# Antibody Fv mutations against an Alcaligenaceae ferredoxin

Target ferredoxin: MSDAQDSHVVNVMPADWRFEAGPGEALVGAAARAGIRLPASCRNGTCRTCMCALVEGEVAYPGGRPGLTAEEMQEGWILPCVARARTDLRIEVPDAAPLEIAPPRPIMTGPRR

Starting Fv, numbered sequentially along each chain: VH: QVQLVQSGAEMKKPGASVKVSCKASGYTSTRSPIHWVRQAPGQGLEWMGWILGLIGSTNYAQKFQDWVTMTRDTSINTAYMELRLRSDDTAVYYCARNSVKASPITIADWGQGTLVTVSS VL: DIQMTQSPSFLSASVGDRVTITCRASQGISNYLAWYQQKPGKAPKLLIYAASSLLRGVPSRFGGSGSGTEFTLTISSLQPEDFATYYCQQRYRTPYTFGPGTKVEIK

In silico complex, binder last:
């Protein structure tokens, strides 16, 4: 994962943080690996808590259409909990924060589909 | 299909300010970030700054930090660039949107440009 | 700030020629690189984003490659309408600086 040629850089604004997303890796999970918390709840693309703006680049949804309208996708909205980077990205996530240590987060394996 | 339409040409003196508007028409969203780029006559392109779409955060090139203010009015889909002018600020000023692919449609537009002439 | 250079500054070529324009960054910019075409009196037009992604509607004769510090724009078979000035822009870190441009003239 650390030196894969098909990894992509994801830039989070306005904080101006950067993390790497591996092939087939959802953005929320990749951010967490790098110590960055992106908003998320259901992590399966239905609750829209993770919804953020794609500022630059291209994403894909290999698990099928996300819980966004066609108009929202046209306007650049994405769901990082299910989106994968196809290029280097820039996303606007005003509520992004460093991961905190205080209460441990549950270790979540991805849901089986 | 999506257009950014800018306000008309301006003639100003050094020390005056200019406020250029950039109105999105068609299907564009005020949530898209807006970049401002200028081009002096016979010269290349110079990035001035941007205003982010969700919360309106700005980032200016250091050269413009004390001279430019970028704002937006989401109720009318319009971004603004206001510049306190110096004698060397004659240029065409462009607004532009980023390229993204969150759907089958990729969005990337530039406004038509606004000539600002500064003469003493 | 990240400085961008382009080579050549100017080129003259015949219809049907393969044209290559190089853009270099003063530090690594991953794939945060865009290419623009600008015709006189017109706004720039985006051709390529993310170093190699062709914008929809741009003819397939345009291609982009590179990563890190060195990037190329290629026009595989130059057409009369490709007579323009071409700019690269790094989009890695603000200020998102442009290259100085490459003017392409058709013989």

The structures and binding effects described here were all computed, and none was measured.

## Round 1: heavy-chain Ala102 to Pro; light-chain Arg91 to Lys and Tyr92 to Leu

These mutations were predicted to weaken binding greatly, leaving no reliable complex. In CDR-L3, Arg91 had formed a salt bridge with target Glu56, while Tyr92 lay against target Arg18. Lysine keeps the charge but offers fewer hydrogen bonds, and leucine lacks a ring, so either could have mattered. Ala102 in CDR-H3 had only grazed the target.

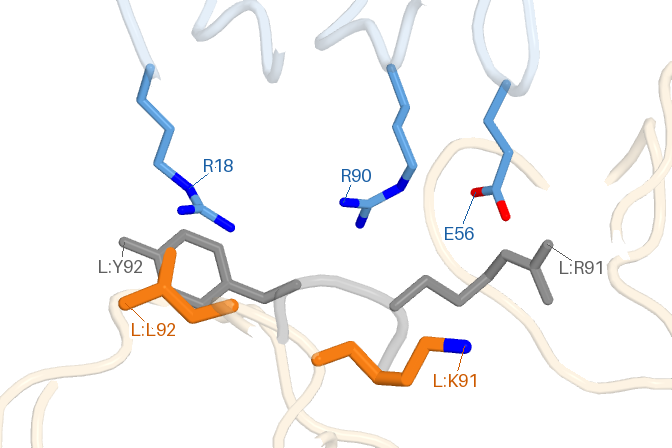
Light-chain Tyr92 to Leu and Arg91 to Lys near target Arg18, Glu56 and Arg90, with old side chains gray, new ones orange and target residues blue. Dashes in these pictures mark polar contacts in a single prediction; some don't hold up in repeat predictions, and the text doesn't count them.

## Round 2: heavy-chain Leu52 to Lys, Leu54 to Thr and Asn98 to Trp

By the model, this variant was far less likely to bind, and its position was unresolved. The CDR-H2 leucines had covered target Pro14 (Leu52) and Ala53, Trp77 and Pro94 (Leu54), a nonpolar surface that polar replacements may suit poorly. Tryptophan also added bulk where CDR-H3 Asn98 had hydrogen-bonded to the backbone of target Val55.

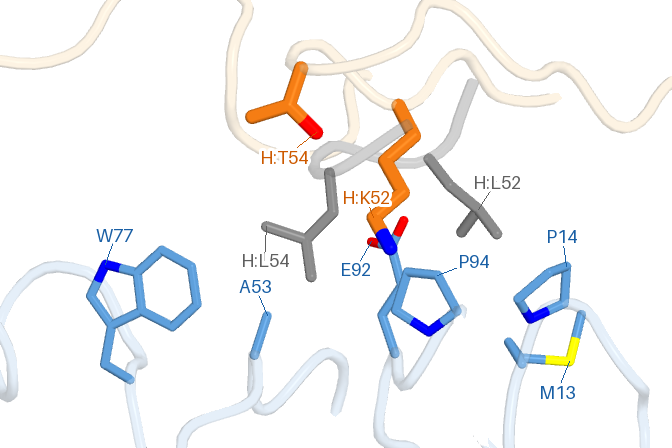
Heavy-chain Leu52 to Lys and Leu54 to Thr, overlaid on the baseline pose near target Pro14, Trp77 and Glu92.

## Round 3: heavy-chain Leu52 to Tyr, Lys101 to Ser and Ile105 to Tyr

The combination was computed to be strongly unfavorable, with no dependable placement. Only Leu52 had made steady contacts, with target Pro14 and Glu92. Tyrosine may have crowded that site, although the two CDR-H3 mutations could have altered their loop.

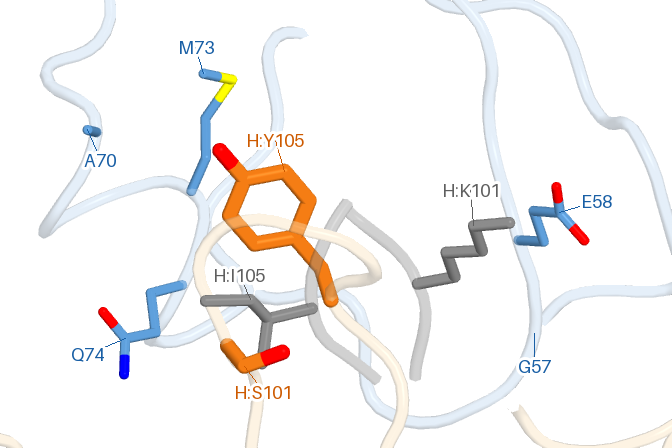
Heavy-chain Ile105 to Tyr and Lys101 to Ser, overlaid on the baseline pose near target Gly57, Glu58 and Met73.

## Round 4: heavy-chain Ser29 to Gly and Ala102 to Thr; light-chain Tyr92 to Trp

This set was predicted to strengthen binding, and all three mutations entered the baseline. Trp92 kept the packing and backbone hydrogen bond with target Arg18, lost the bond to Arg90, and reached Val9, plausibly through its larger ring. Gly29 in CDR-H1 gave up contact with target Glu75, and Thr102 remained peripheral.

The Fv also shifted. Heavy-chain Ile55 gained target Ala53 and Trp77, while heavy-chain Leu54 gained Gly76 but lost its backbone bond to Glu92. No single mutation could be credited.

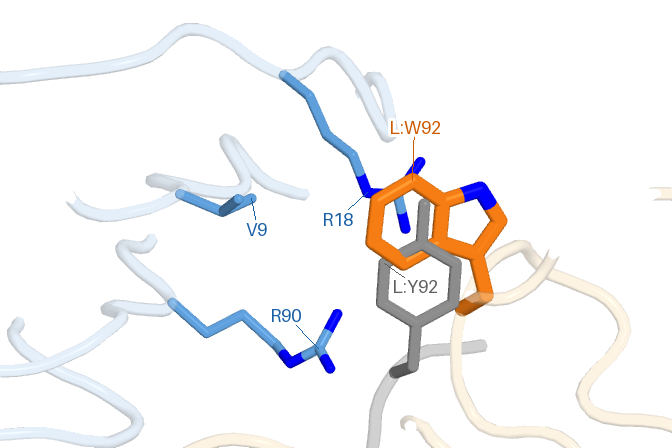
Light-chain Tyr92 to Trp beside target Val9, Arg18 and Arg90.

## Round 5: heavy-chain Leu54 to Tyr and Gly56 to Lys; light-chain Arg93 to Lys

Predicted binding fell far below the new baseline, and no clear pose emerged. Leu54 had fitted against target Ala53, Glu75, Gly76 and Trp77, and Gly56 had made a backbone hydrogen bond to target Glu92. Larger residues may have distorted this stretch of CDR-H2. Lys93 preserved the positive charge that had sat near target Arg18.

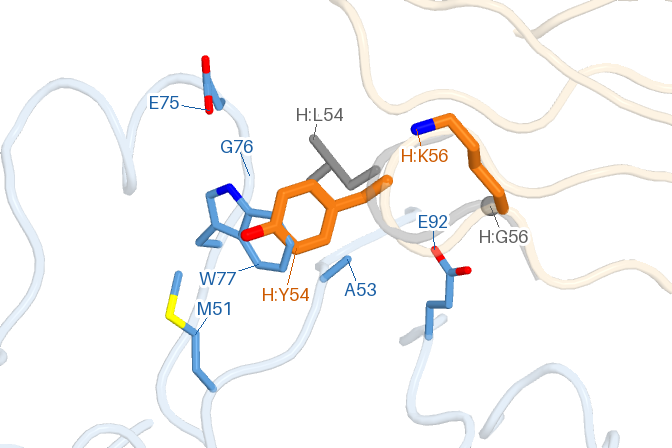
Heavy-chain Leu54 to Tyr and Gly56 to Lys, overlaid on the baseline pose near target Ala53, Trp77 and Glu92.

## Round 6: heavy-chain Leu52 to Ile and Gly53 to Thr; light-chain Trp92 to Ser

The model judged binding much less likely and could not place the Fv reliably. Serine removed the ring covering target Val9 and Arg18, a plausible cost. Isoleucine changed the branching where Leu52 had met target Met13 and Glu92, whereas Gly53 had only brushed Glu92.

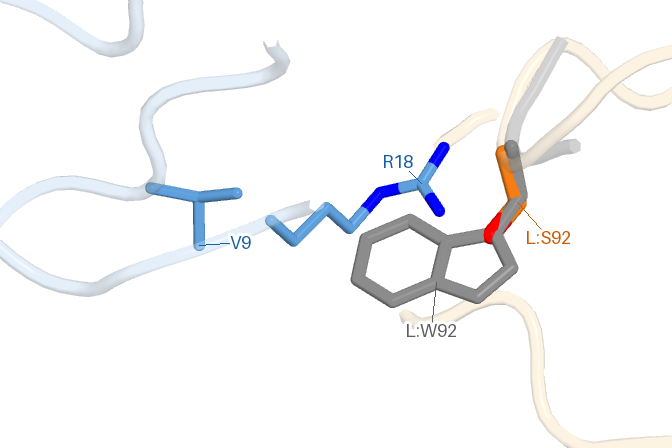
Light-chain Trp92 to Ser, overlaid on the baseline pose near target Val9 and Arg18.

## Round 7: heavy-chain Gly53 to Leu; light-chain Tyr32 to Val and Trp92 to Tyr

A large weakening of binding was predicted, without a trustworthy structure. Valine could not reproduce the hydrogen bond from CDR-L1 Tyr32 to target Asp88. Tyr92 had been compatible with the starting pose, so its return seemed unlikely to explain everything. Leu53 added bulk near target Glu92, with unknown effect.

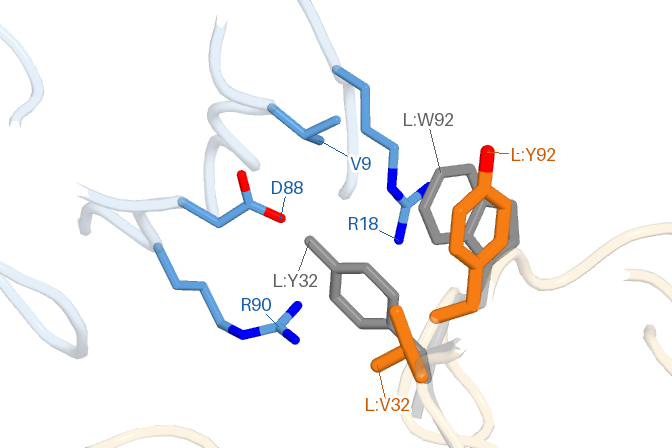
Light-chain Trp92 to Tyr and Tyr32 to Val, overlaid on the baseline pose near target Val9, Arg18 and Asp88.

## Round 8: heavy-chain Ile55 to Phe and Ile105 to Gly; light-chain Arg93 to Lys

Together these were computed to be favorable, and all three were carried forward. Phe55 in CDR-H2 retained packing with target Ala53, Trp77, Glu92 and Pro94, kept the backbone bond to Glu92, and added Cys52. Its ring may have filled this largely nonpolar patch more completely.

Gly105 shed packing against target Glu56 and Arg90 but kept a backbone bond to Glu56. Lys93 only skimmed target Asp16 and Arg18, perhaps easing repulsion from the latter. Elsewhere, heavy-chain Arg31 lost a salt bridge to target Glu75, and heavy-chain Asn59 traded target Met13 for Pro14. The individual contributions remained unresolved.

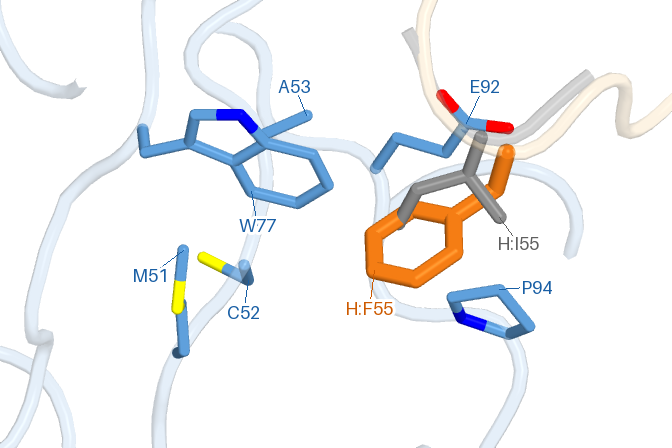
Heavy-chain Ile55 to Phe among target Cys52, Ala53, Trp77, Glu92 and Pro94.

## Round 9: light-chain Tyr32 to Gln, Arg91 to Ala and Tyr96 to Arg

The variant was much less likely to bind, by the model, and had no settled pose. Alanine removed the salt bridge to target Glu56, and glutamine replaced the tyrosine bonded to target Asp88. CDR-L3 Tyr96 had hydrogen-bonded to target Arg90, which an arginine would probably repel.

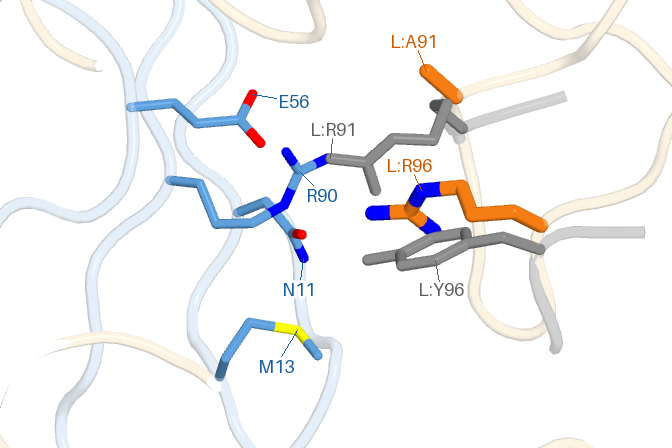
Light-chain Tyr96 to Arg and Arg91 to Ala near target Met13, Glu56 and Arg90.

## Round 10: heavy-chain Leu52 to Ala and Asn98 to Asp; light-chain Arg91 to Asp

These mutations were computed to be highly unfavorable. Ala52 scarcely reached target Met13 and Glu92. Asp98 gained a salt bridge to target Arg90 but replaced a hydrogen bond to Glu56 with a like-charge approach, and Asp91 lost the Glu56 salt bridge. The pose shifted, separating light-chain Tyr32 from target Asp88 and light-chain Trp92 from target Val9. The new ion pair apparently could not offset these losses.

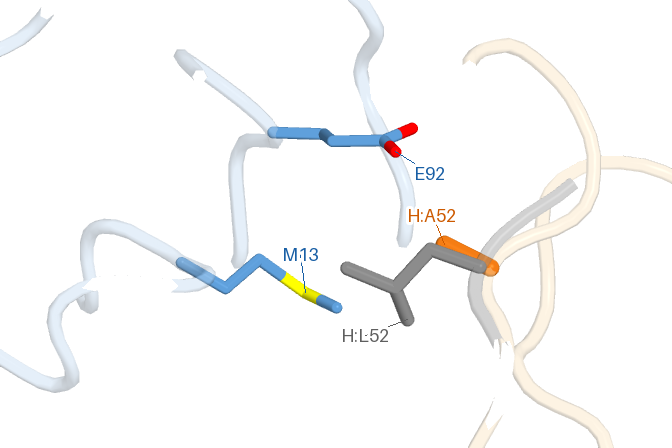
Heavy-chain Leu52 to Ala beside target Met13 and Glu92.

## Round 11: heavy-chain Gly53 to Ala, Asn59 to Ser and Ser103 to Pro

Predicted binding was essentially unchanged, so the baseline stayed. Ser59 in CDR-H2 lost the hydrogen bond and packing with target Pro14. Pro103 in CDR-H3 exchanged a hydrogen bond to the backbone of target Asp88 for added packing on Glu56 and Gly57. Ala53 remained marginal. Either the lost bonds were dispensable or the packing compensated.

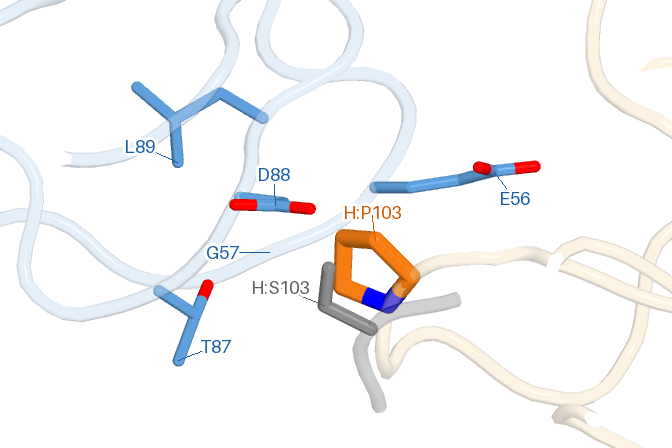
Heavy-chain Ser103 to Pro near target Glu56, Gly57 and Asp88.

## Round 12: heavy-chain Phe55 to Ala and Ser99 to Arg; light-chain Arg91 to Asn

The model predicted weaker binding. Ala55 still met target Glu92 and Pro94 but lost Cys52, Ala53 and Trp77. Asn91 kept the backbone bond to target Arg90 without the Glu56 salt bridge, and Arg99 in CDR-H3 found no lasting partner. Backbone bonds thus survived, suggesting that the cost lay in the lost side-chain contacts.

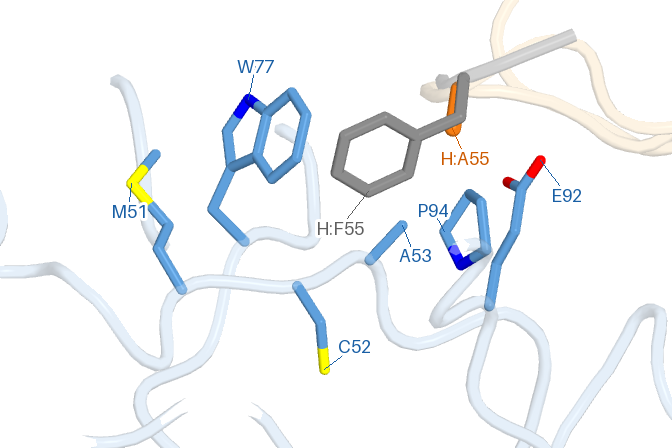
Heavy-chain Phe55 to Ala beside target Cys52, Ala53, Trp77 and Pro94.

## Round 13: heavy-chain Asn98 to Asp and Gly105 to Phe; light-chain Arg91 to Asp

Binding was predicted to weaken sharply. Asp98 again paired with target Arg90 while approaching Glu56, and Asp91 again forfeited the Glu56 salt bridge. Phe105 packed against target Glu56, Asp88, Leu89 and Arg90 but lost the backbone bond to Glu56. The Fv moved, breaking the bonds from heavy-chain Asn59 to target Pro14 and light-chain Tyr32 to target Asp88. Leu52 was intact this time, pointing to the two aspartates as a likely shared cause with round 10.

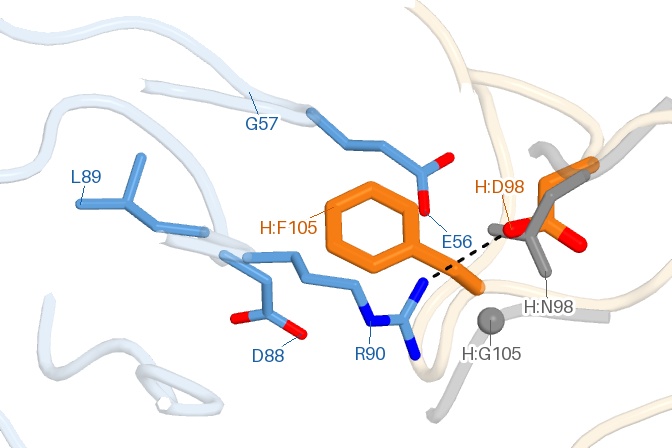
Heavy-chain Gly105 to Phe and Asn98 to Asp near target Glu56, Asp88 and Arg90, with the baseline overlaid on the new pose.

## Round 14: heavy-chain Leu52 to Ser and Gly56 to Leu; light-chain Tyr96 to Arg

The computed effect was very unfavorable, and the complex was poorly defined. Serine offered little surface for target Met13, leucine may have disturbed the backbone bond from position 56 to target Glu92, and arginine again replaced a partner of target Arg90 with a like charge.

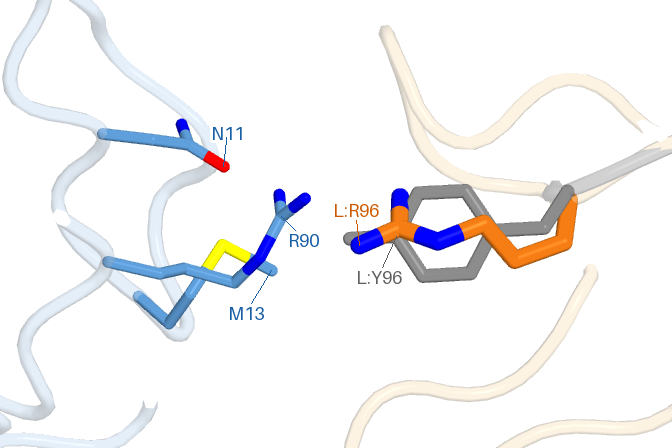
Light-chain Tyr96 to Arg, overlaid on the baseline pose near target Asn11, Met13 and Arg90.

## Round 15: heavy-chain Gly53 to Lys, Asn98 to His and Val100 to Thr

By the model, this variant was about as likely to bind as the baseline, which was retained. His98 preserved the hydrogen bond to target Glu56. Thr100 in CDR-H3 and heavy-chain Trp50 gained packing on target Val55 without a net benefit. Lys53 only brushed target Glu92, suggesting room for a long side chain there.

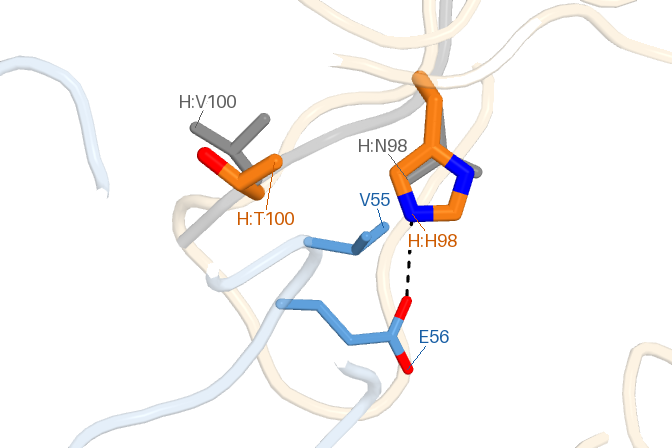
Heavy-chain Val100 to Thr and Asn98 to His beside target Val55 and Glu56.

## The resulting design

The round 8 design was the best overall, with a confidently modelled interface and much stronger predicted binding than the start. It carried heavy-chain Ser29 to Gly, Ile55 to Phe, Ala102 to Thr and Ile105 to Gly, plus light-chain Tyr92 to Trp and Arg93 to Lys.

Its sequence: VH: QVQLVQSGAEMKKPGASVKVSCKASGYTGTRSPIHWVRQAPGQGLEWMGWILGLFGSTNYAQKFQDWVTMTRDTSINTAYMELRLRSDDTAVYYCARNSVKTSPGTIADWGQGTLVTVSS VL: DIQMTQSPSFLSASVGDRVTITCRASQGISNYLAWYQQKPGKAPKLLIYAASSLLRGVPSRFGGSGSGTEFTLTISSLQPEDFATYYCQQRWKTPYTFGPGTKVEIK

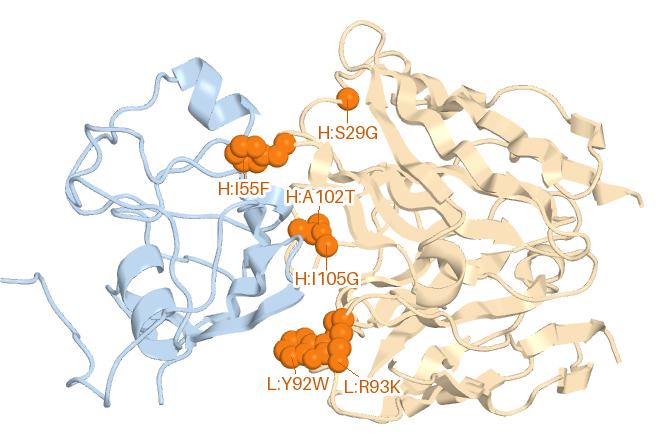
The final complex, with the target pale blue, the Fv pale orange and side chains differing from the start as orange spheres.

## What the predictions favor

Every round combined mutations, so these preferences are inferences. In the heavy chain, the predictions favor a large hydrophobic residue at 55 against target Cys52, Ala53, Trp77 and Pro94. They also favor keeping Leu52 against target Met13, Leu54 against Trp77, and Gly56 for its backbone bond to Glu92.

Target Glu56 appears best served by light-chain Arg91 and a neutral hydrogen-bond donor, Asn or His, at heavy-chain 98, with glycine sufficient at heavy-chain 105. The preferred light-chain aromatics are Trp92 over target Val9 and Arg18, Tyr32 bonded to Asp88, and Tyr96 bonded to Arg90.

Heavy-chain 53, 59, 100 and 103 tolerated some substitutions. The predictions argue against paired aspartates near target Glu56, arginine at light-chain 96, and small or polar replacements for the hydrophobic residues of CDR-H2.